The target was a flavodoxin domain-containing protein from the Terrabacteria group. Its binding site combined glycine-rich loops, a hydrophobic helical patch and a lysine on a strand.

Target sequence: MKTAVCYYSRHHGNTRKVLEAMAGEGNLDLIDVTARQVVRLEEYDCIGFASGIYGFDFQKAVVEFARQYLPQEKTVFFVYTYGGAKGSGAKSVAEIAREKNCPVLGEFSCKGYDTFGPFKLIGGIAKRHPDTRDLENARKFYRKIQAQNPQG

Starting binder, a 66-residue minibinder: QLEEILSLLEEIRNFYAYMKQAYKEVEEEAKKNGEIDKDDEETLKKMMKAFKKLMKKFEKAIKEAQ

Modelled complex:
């Protein structure tokens, strides 16, 4: 089984840290949605979408990438990090997946270090996150995703 | 000056909505668990602290426009 996660991570690398912990379990390609390269998502059996939420919503770059490149009927999952509130979580990308008849296998989230907007005035929140427990939970989540997508 | 005041007002409005959402999420989780999570409580306290500092910036901008 071939799996990719399409991601955007620029705020302290919170989401990237989670994804790297998951990638250590093997069989996971990480695709930065802002990288200038040809992406052929049809080659993957399972496609994840990952973003930090440091407002109310998934980063628009990931949402637009999913709208443009997510094929019909692929299995998908979502990963996000957040500071104060989860807000809408992955709902915007989940709606795109639904429109394309893409079954959702699950989602994972945890807190991440957040200095956006007013949090900068106090030196940030959630400085210790993602912590080692968050990363182990991310690994467990991905193992469950792998188990749901049996390999031949 | 006027642009700064309008920008701060917009930021205050957005952060207030964000704080309300965070409070709602923490309250819902606390009901499920029978207690408030310590990290969630700290988050709410820090959000209020950040909001108060934002309000002080707005007040200062108003005074400087007089």
């Amino acid at each position: 089984m071939k799996t990719a996660v399409c991601y955007y991570s620029r705020h302290h690398g919170n989401t990237r840290k989670v994804l790297e912990a998951m990638a250590g379990e093997g069989n996971l390609d990480l695709i930065d949605v802002t990288a200038r390269q040809v992406v052929r998502l049809e080659e993957y059996d399972c496609i994840g979408f990952a973003s930090g939420i440091y407002g109310f919503d998934f980063q628009k770059a990931v949402v637009e990438f999913a709208r443009q490149y997510l094929p019909q009927e692929k299995t998908v999952f979502f990963v996000y990090t957040y500071g104060g509130a989860k807000g809408s979580g992955a709902k915007s990308v989940a709606e795109i997946a639904r429109e394309k008849n893409c079954p959702v296998l699950g989602e994972f989230s945890c807190k991440g270090y957040d200095t956006f907007g007013p949090f900068k005035l106090i030196g940030g929140i959630a400085k210790r996150h993602p912590d080692t427990r968050d990363l182990e939970n991310a690994r467990k989540f991905y193992r469950k995703i792998q188990a749901q997508n049996p390999q031949g | 000056q006027l642009e700064e005041i309008l920008s701060l007002l917009e930021e205050i409005r957005n952060f207030y909505a964000y704080m309300k959402q965070a409070y709602k999420e923490v309250e819902e989780e606390a009901k499920k668990n029978g207690e408030i999570d310590k990290d969630d409580e700290e988050t709410l306290k820090k959000m209020m602290k950040a909001f108060k500092k934002l309000m002080k910036k707005f007040e200062k901008a108003i005074k400087e426009a007089q």

Every structure and binding effect described here was computed rather than measured.

The binder's first helix faced target loop residues G55, F56 and G84 to G87, along with P118 and F119. Its second helix covered the target's P118, F119, L121 and I122 and reached K111. Mutations always refer to the binder. Each variant was built on and compared with the reference, the best design so far, initially the starting sequence.

## Variant 1: E11->R + D39->L

The E11->R + D39->L change was predicted to hurt binding badly. E11 had rested against target P118, while D39 grazed target K111 and H129. No reliable complex emerged, so new contacts could not be read. Removing negative charge near a basic part of the target may have contributed.

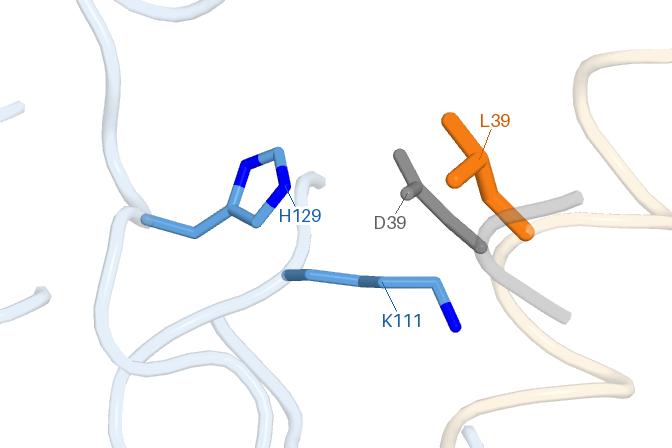
D39->L near target K111 and H129, overlaid on the earlier pose, with the old side chain gray, the new one orange and target residues blue. Dashes in these pictures mark polar contacts in a single prediction; only those that persist from model to model count as bonds in the text.

## Variant 2: Y18->R + L54->M

My guess from the prediction was that Y18->R + L54->M weakened binding. Y18 had nestled among target G55, F56, G84, A85 and F119, hydrogen bonding to the G84 and A85 backbone. Arginine kept only F56 and formed a salt bridge with target D114. M54 retained target P118 but lost L121. The new charge pair apparently could not repay the lost packing and hydrogen bonding.

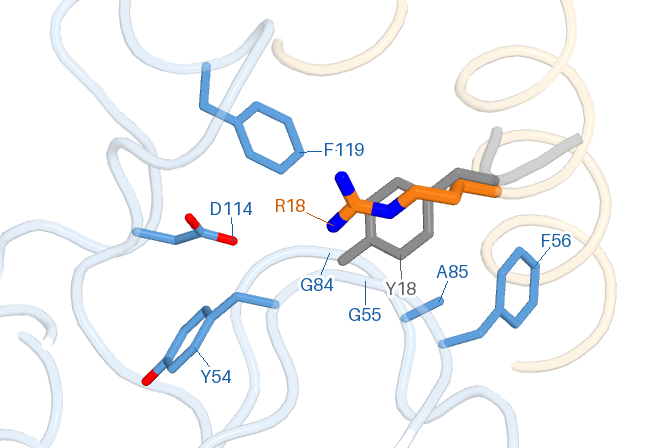
Y18->R among target F56, G84, A85, D114 and F119.

## Variant 3: E25->D + T43->D

Per the run, E25->D + T43->D appeared to compromise predicted binding severely. E25 had lain against target A85 and K86 and hydrogen bonded to the K86 and G87 backbone. Aspartate, one carbon shorter, kept only the K86 bond. D43 traded a hydrogen bond to target K111 for a salt bridge and touched I125, so the shortened reach at 25 seemed the likelier cost.

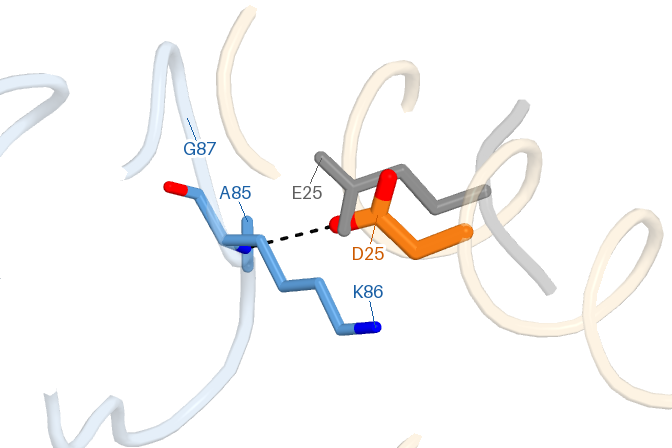
E25->D beside target A85, K86 and G87.

## Variant 4: F15->K + E25->T

The F15->K + E25->T change greatly hurt modelled binding, leaving no dependable pose. F15 had covered target P118 and F119, a greasy surface that suits an aromatic ring better than a charged amine. Threonine also lacked the length and charge of E25. Either loss could have mattered.

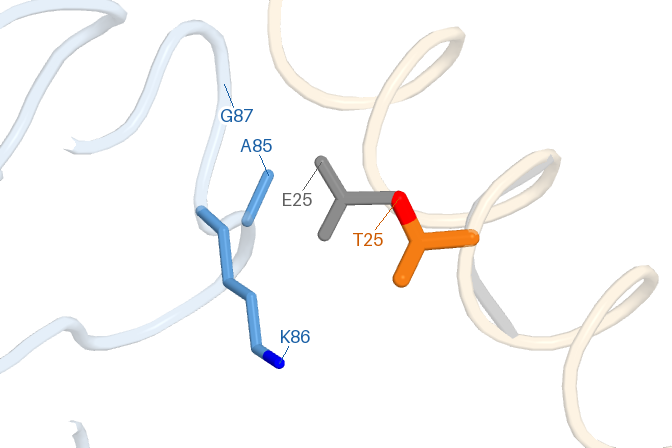
E25->T near target A85, K86 and G87, overlaid on the earlier pose.

## Variant 5: E3->P + K49->L

My reading was that E3->P + K49->L strengthened predicted binding, and this variant became the reference. Position 3 made no lasting target contact before or after. L49 lay against target I122 as lysine had, plausibly offering a better hydrophobic partner. Binder D39 also gained a salt bridge with target R128. Neither mutation was tested alone, so the credit stayed shared.

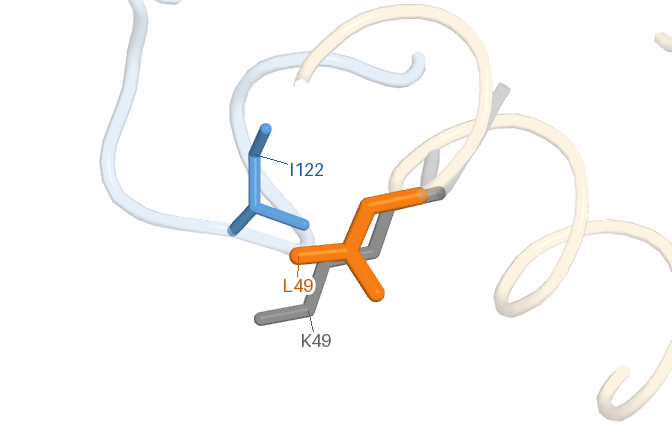
K49->L against target I122.

## Variant 6: E25->S + K46->N

In the calculations, E25->S + K46->N appeared to compromise binding heavily. Serine held none of glutamate's contacts with the target's A85 to G87 loop, presumably being too short. N46 still touched target I122 and I125, as lysine had. Elsewhere, binder D39 lost its packing on target K111 and its bridge to R128.

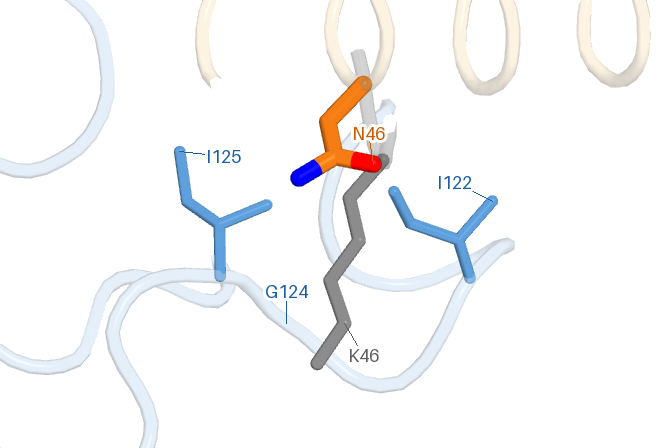
K46->N beside target I122 and I125.

## Variant 7: D40->N + K57->L

The D40->N + K57->L change was expected to hurt binding sharply, and no trustworthy complex formed. D40 had made a salt bridge with target K111, which neutral asparagine cannot reproduce despite its similar shape. K57 had rested on target L121, seemingly a reasonable neighbor for leucine, so I suspected the lost charge more.

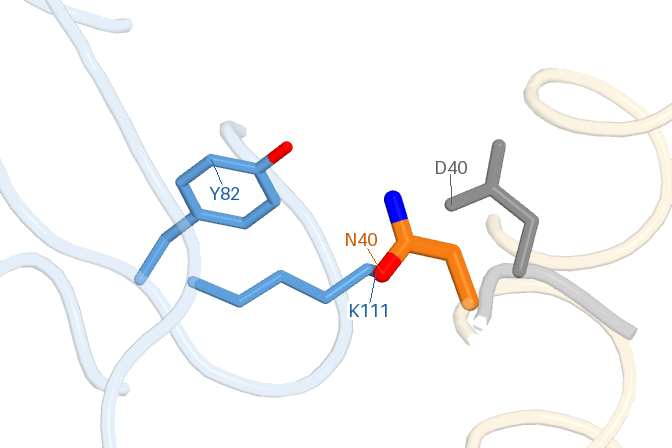
D40->N near target Y82 and K111, overlaid on the earlier pose.

## Variant 8: E25->Y + L49->S

Going by the model, my guess was that E25->Y + L49->S weakened binding greatly. Tyrosine merely brushed target K86, losing glutamate's backbone hydrogen bonds, and small, polar S49 hardly reached target I122. Binder D39 also lost contacts with target K111, R128 and H129. Both helices seemed to have loosened their grip.

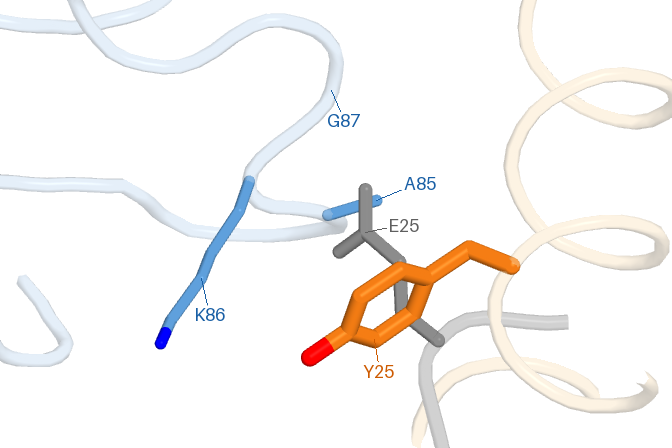
E25->Y beside target A85, K86 and G87.

## Variant 9: E11->Y + D39->Y

Per the run, E11->Y + D39->Y appeared to cut predicted binding drastically. In the reference, E11 touched target P118, while D39 lay against K111, paired with R128 and hydrogen bonded to H129. The variant had no convincing placement, leaving it unclear whether added bulk or lost charge was responsible.

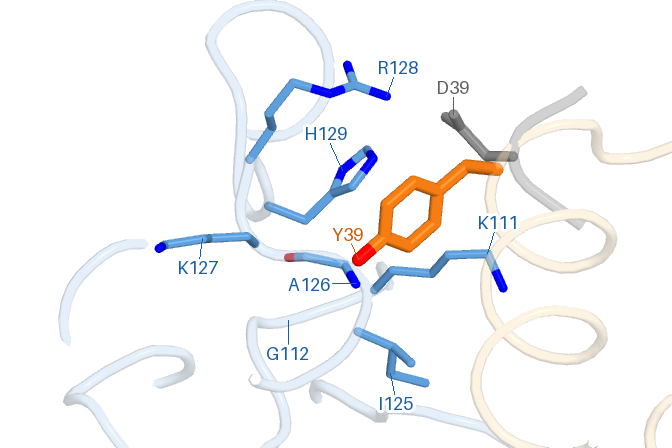
D39->Y near target K111, R128 and H129, overlaid on the earlier pose.

## Variant 10: D40->P + A50->F

The D40->P + A50->F change hurt computed binding severely and gave no reliable pose. Proline removed the charge that paired with target K111 and could have distorted the second helix. A50 had fitted against target P118, F119 and I122, where a phenyl ring probably lacked room.

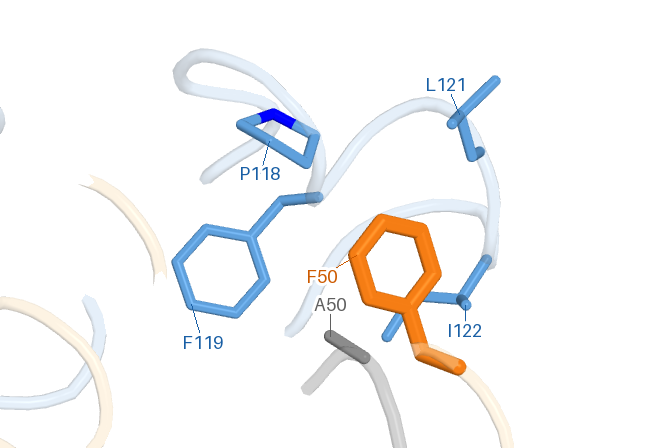
A50->F beside target P118, F119, L121 and I122.

## Variant 11: E25->Q + K53->F

I took the prediction to mean that E25->Q + K53->F weakened binding. Glutamine kept the packing and backbone hydrogen bond at target K86 but lost A85 and G87, although binder Q21 picked up G87. F53 covered target L121 and I122, like lysine before it, while binder D39 lost its bridge to target R128. Glutamate's length without its charge may have been only a partial substitute.

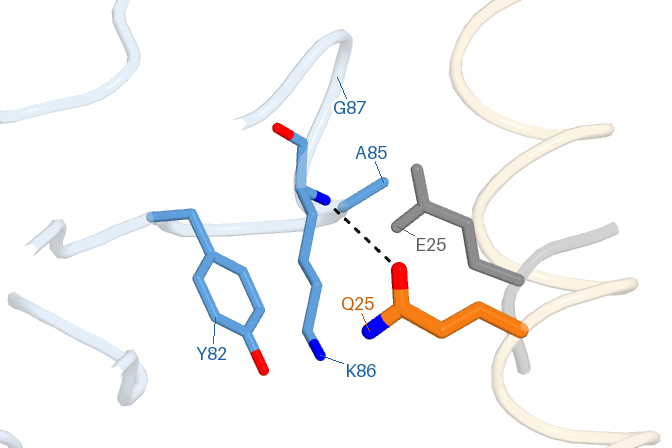
E25->Q beside target A85, K86 and G87.

## Variant 12: E25->D + D39->P

As modelled, E25->D + D39->P appeared to compromise binding strongly. Aspartate again held target K86 but missed A85 and G87. P39 gave up the contacts with target K111, R128 and H129. Binder E29 gained a salt bridge with target K86, which apparently did not compensate.

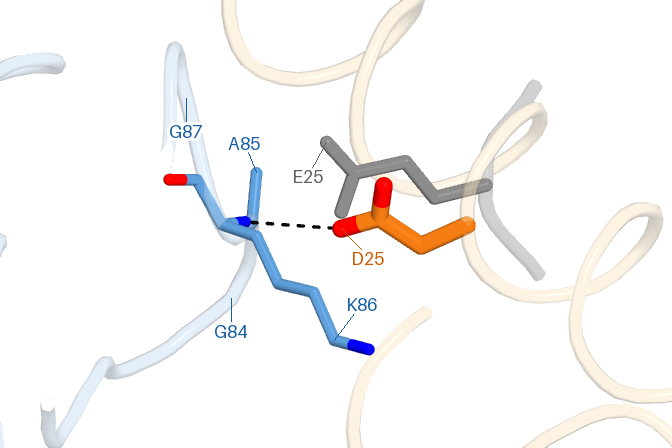
E25->D beside target G84, A85, K86 and G87.

## Variant 13: E11->L + E25->N

The E11->L + E25->N change was predicted to hurt binding a great deal. Leucine did not maintain E11's contact with target P118, despite being more hydrophobic. Asparagine only skimmed target A85, K86 and G87, and binder D39 lost its bridge to target R128. Being both shorter and neutral, N25 was probably ill suited to holding that loop.

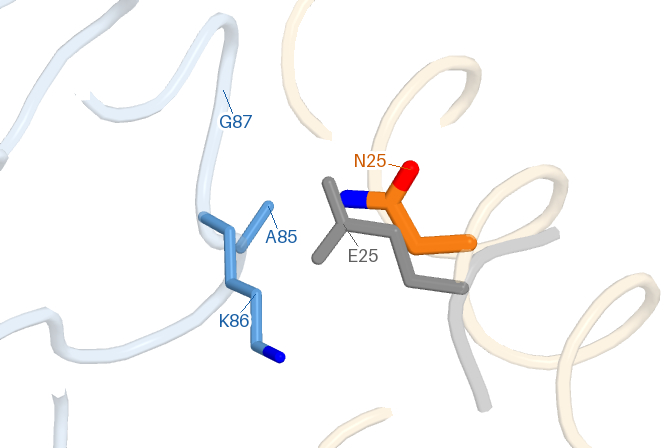
E25->N beside target A85, K86 and G87.

## Variant 14: Y18->V + K57->W

My guess from the computation was that Y18->V + K57->W weakened binding drastically, with no credible complex remaining. Valine had neither the ring to span target F56, G84 and F119 nor a hydroxyl for backbone hydrogen bonding. Tryptophan added bulk where K57 had touched target L121, but its share of the effect was unknown.

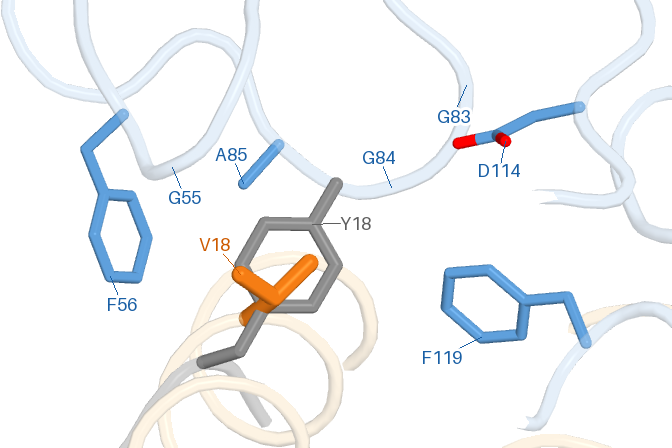
Y18->V near target F56, G84, A85 and F119, overlaid on the earlier pose.

## Variant 15: D39->T + K53->V

Per the run, D39->T + K53->V appeared to be about neutral for predicted binding, and the reference stayed. T39 kept target K111 but lost R128 and H129, while V53 kept target L121 but lost I122. Unless the mutations offset each other, those contacts were dispensable, which cautioned against blaming earlier losses on the R128 bridge alone.

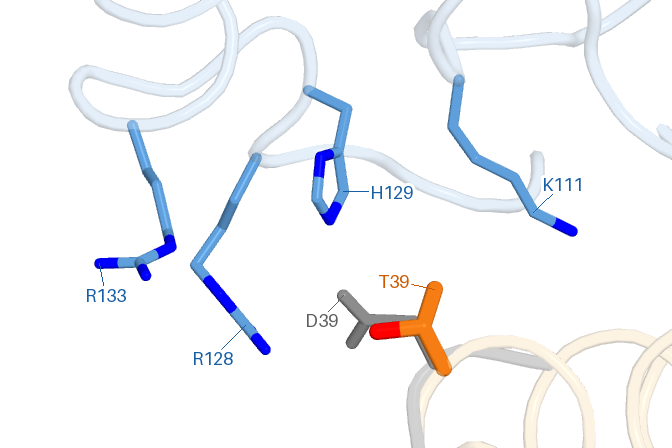
D39->T near target K111, R128 and H129.

## Variant 16: A22->D + E42->Q

The A22->D + E42->Q change badly hurt expected binding, and the binder found no dependable position. A22 had sat against target A85, where aspartate would probably press a charge onto a small nonpolar surface. Q42 also removed the charge through which E42 had paired with target R128.

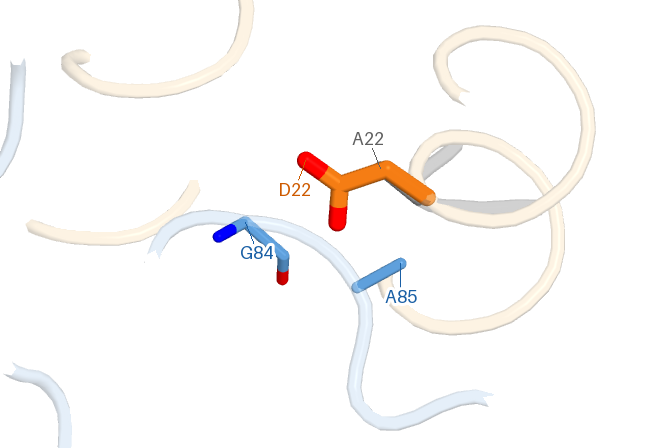
A22->D near target G84 and A85, overlaid on the earlier pose.

## Variant 17: A22->V + M47->T

My reading of the model was that A22->V + M47->T strengthened binding, making this the new reference. V22 kept alanine's contact with target A85 and extended to G84. The smaller T47 released G84 but stayed on target F119. Valine may have filled space that methionine vacated, so the pair could have worked together.

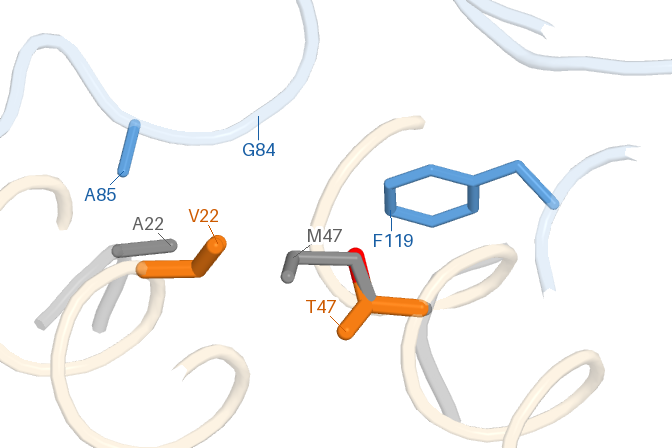
A22->V + M47->T around target G84, A85 and F119.

## What the predictions favored

The best design was variant 17, carrying E3->P + A22->V + M47->T + K49->L. It was predicted to bind far better than the starting sequence, with a confidently modelled interface.

Final sequence: QLPEILSLLEEIRNFYAYMKQVYKEVEEEAKKNGEIDKDDEETLKKTMLAFKKLMKKFEKAIKEAQ

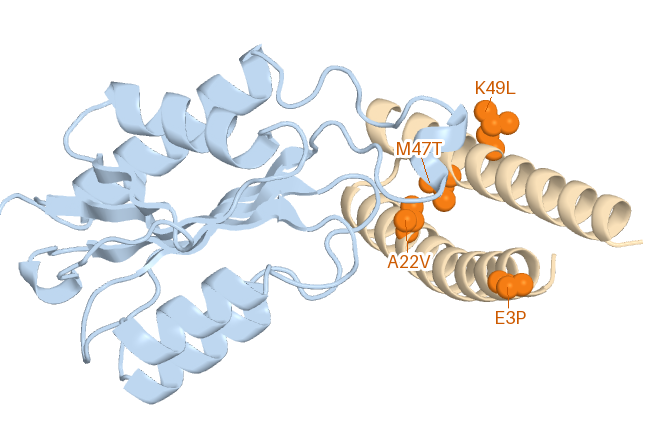
The final complex, with the target pale blue, the binder pale orange and side chains that differ from the start as orange spheres.

Since all mutations came in pairs, preferences at single positions remained inferences. Against the target's glycine-rich loops, the predictions favored tyrosine at binder position 18, a compact nonpolar residue at 22 (valine, paired with threonine at 47), and glutamate at 25 to reach the K86 and G87 backbone. Every variant replacing Y18 or E25 fared worse, as did those replacing E11 beside target P118.

On the target's P118 to I122 patch, they favored aromatic F15, small A50 and leucines at 49 and 54. Target K111 was best served by acidic D40, with T43 hydrogen bonding alongside, while positions 39 and 53 tolerated threonine and valine together. The changes to avoid were shortening or neutralizing E25, removing the charge at 40, putting charges at 15 or 22, and crowding position 50.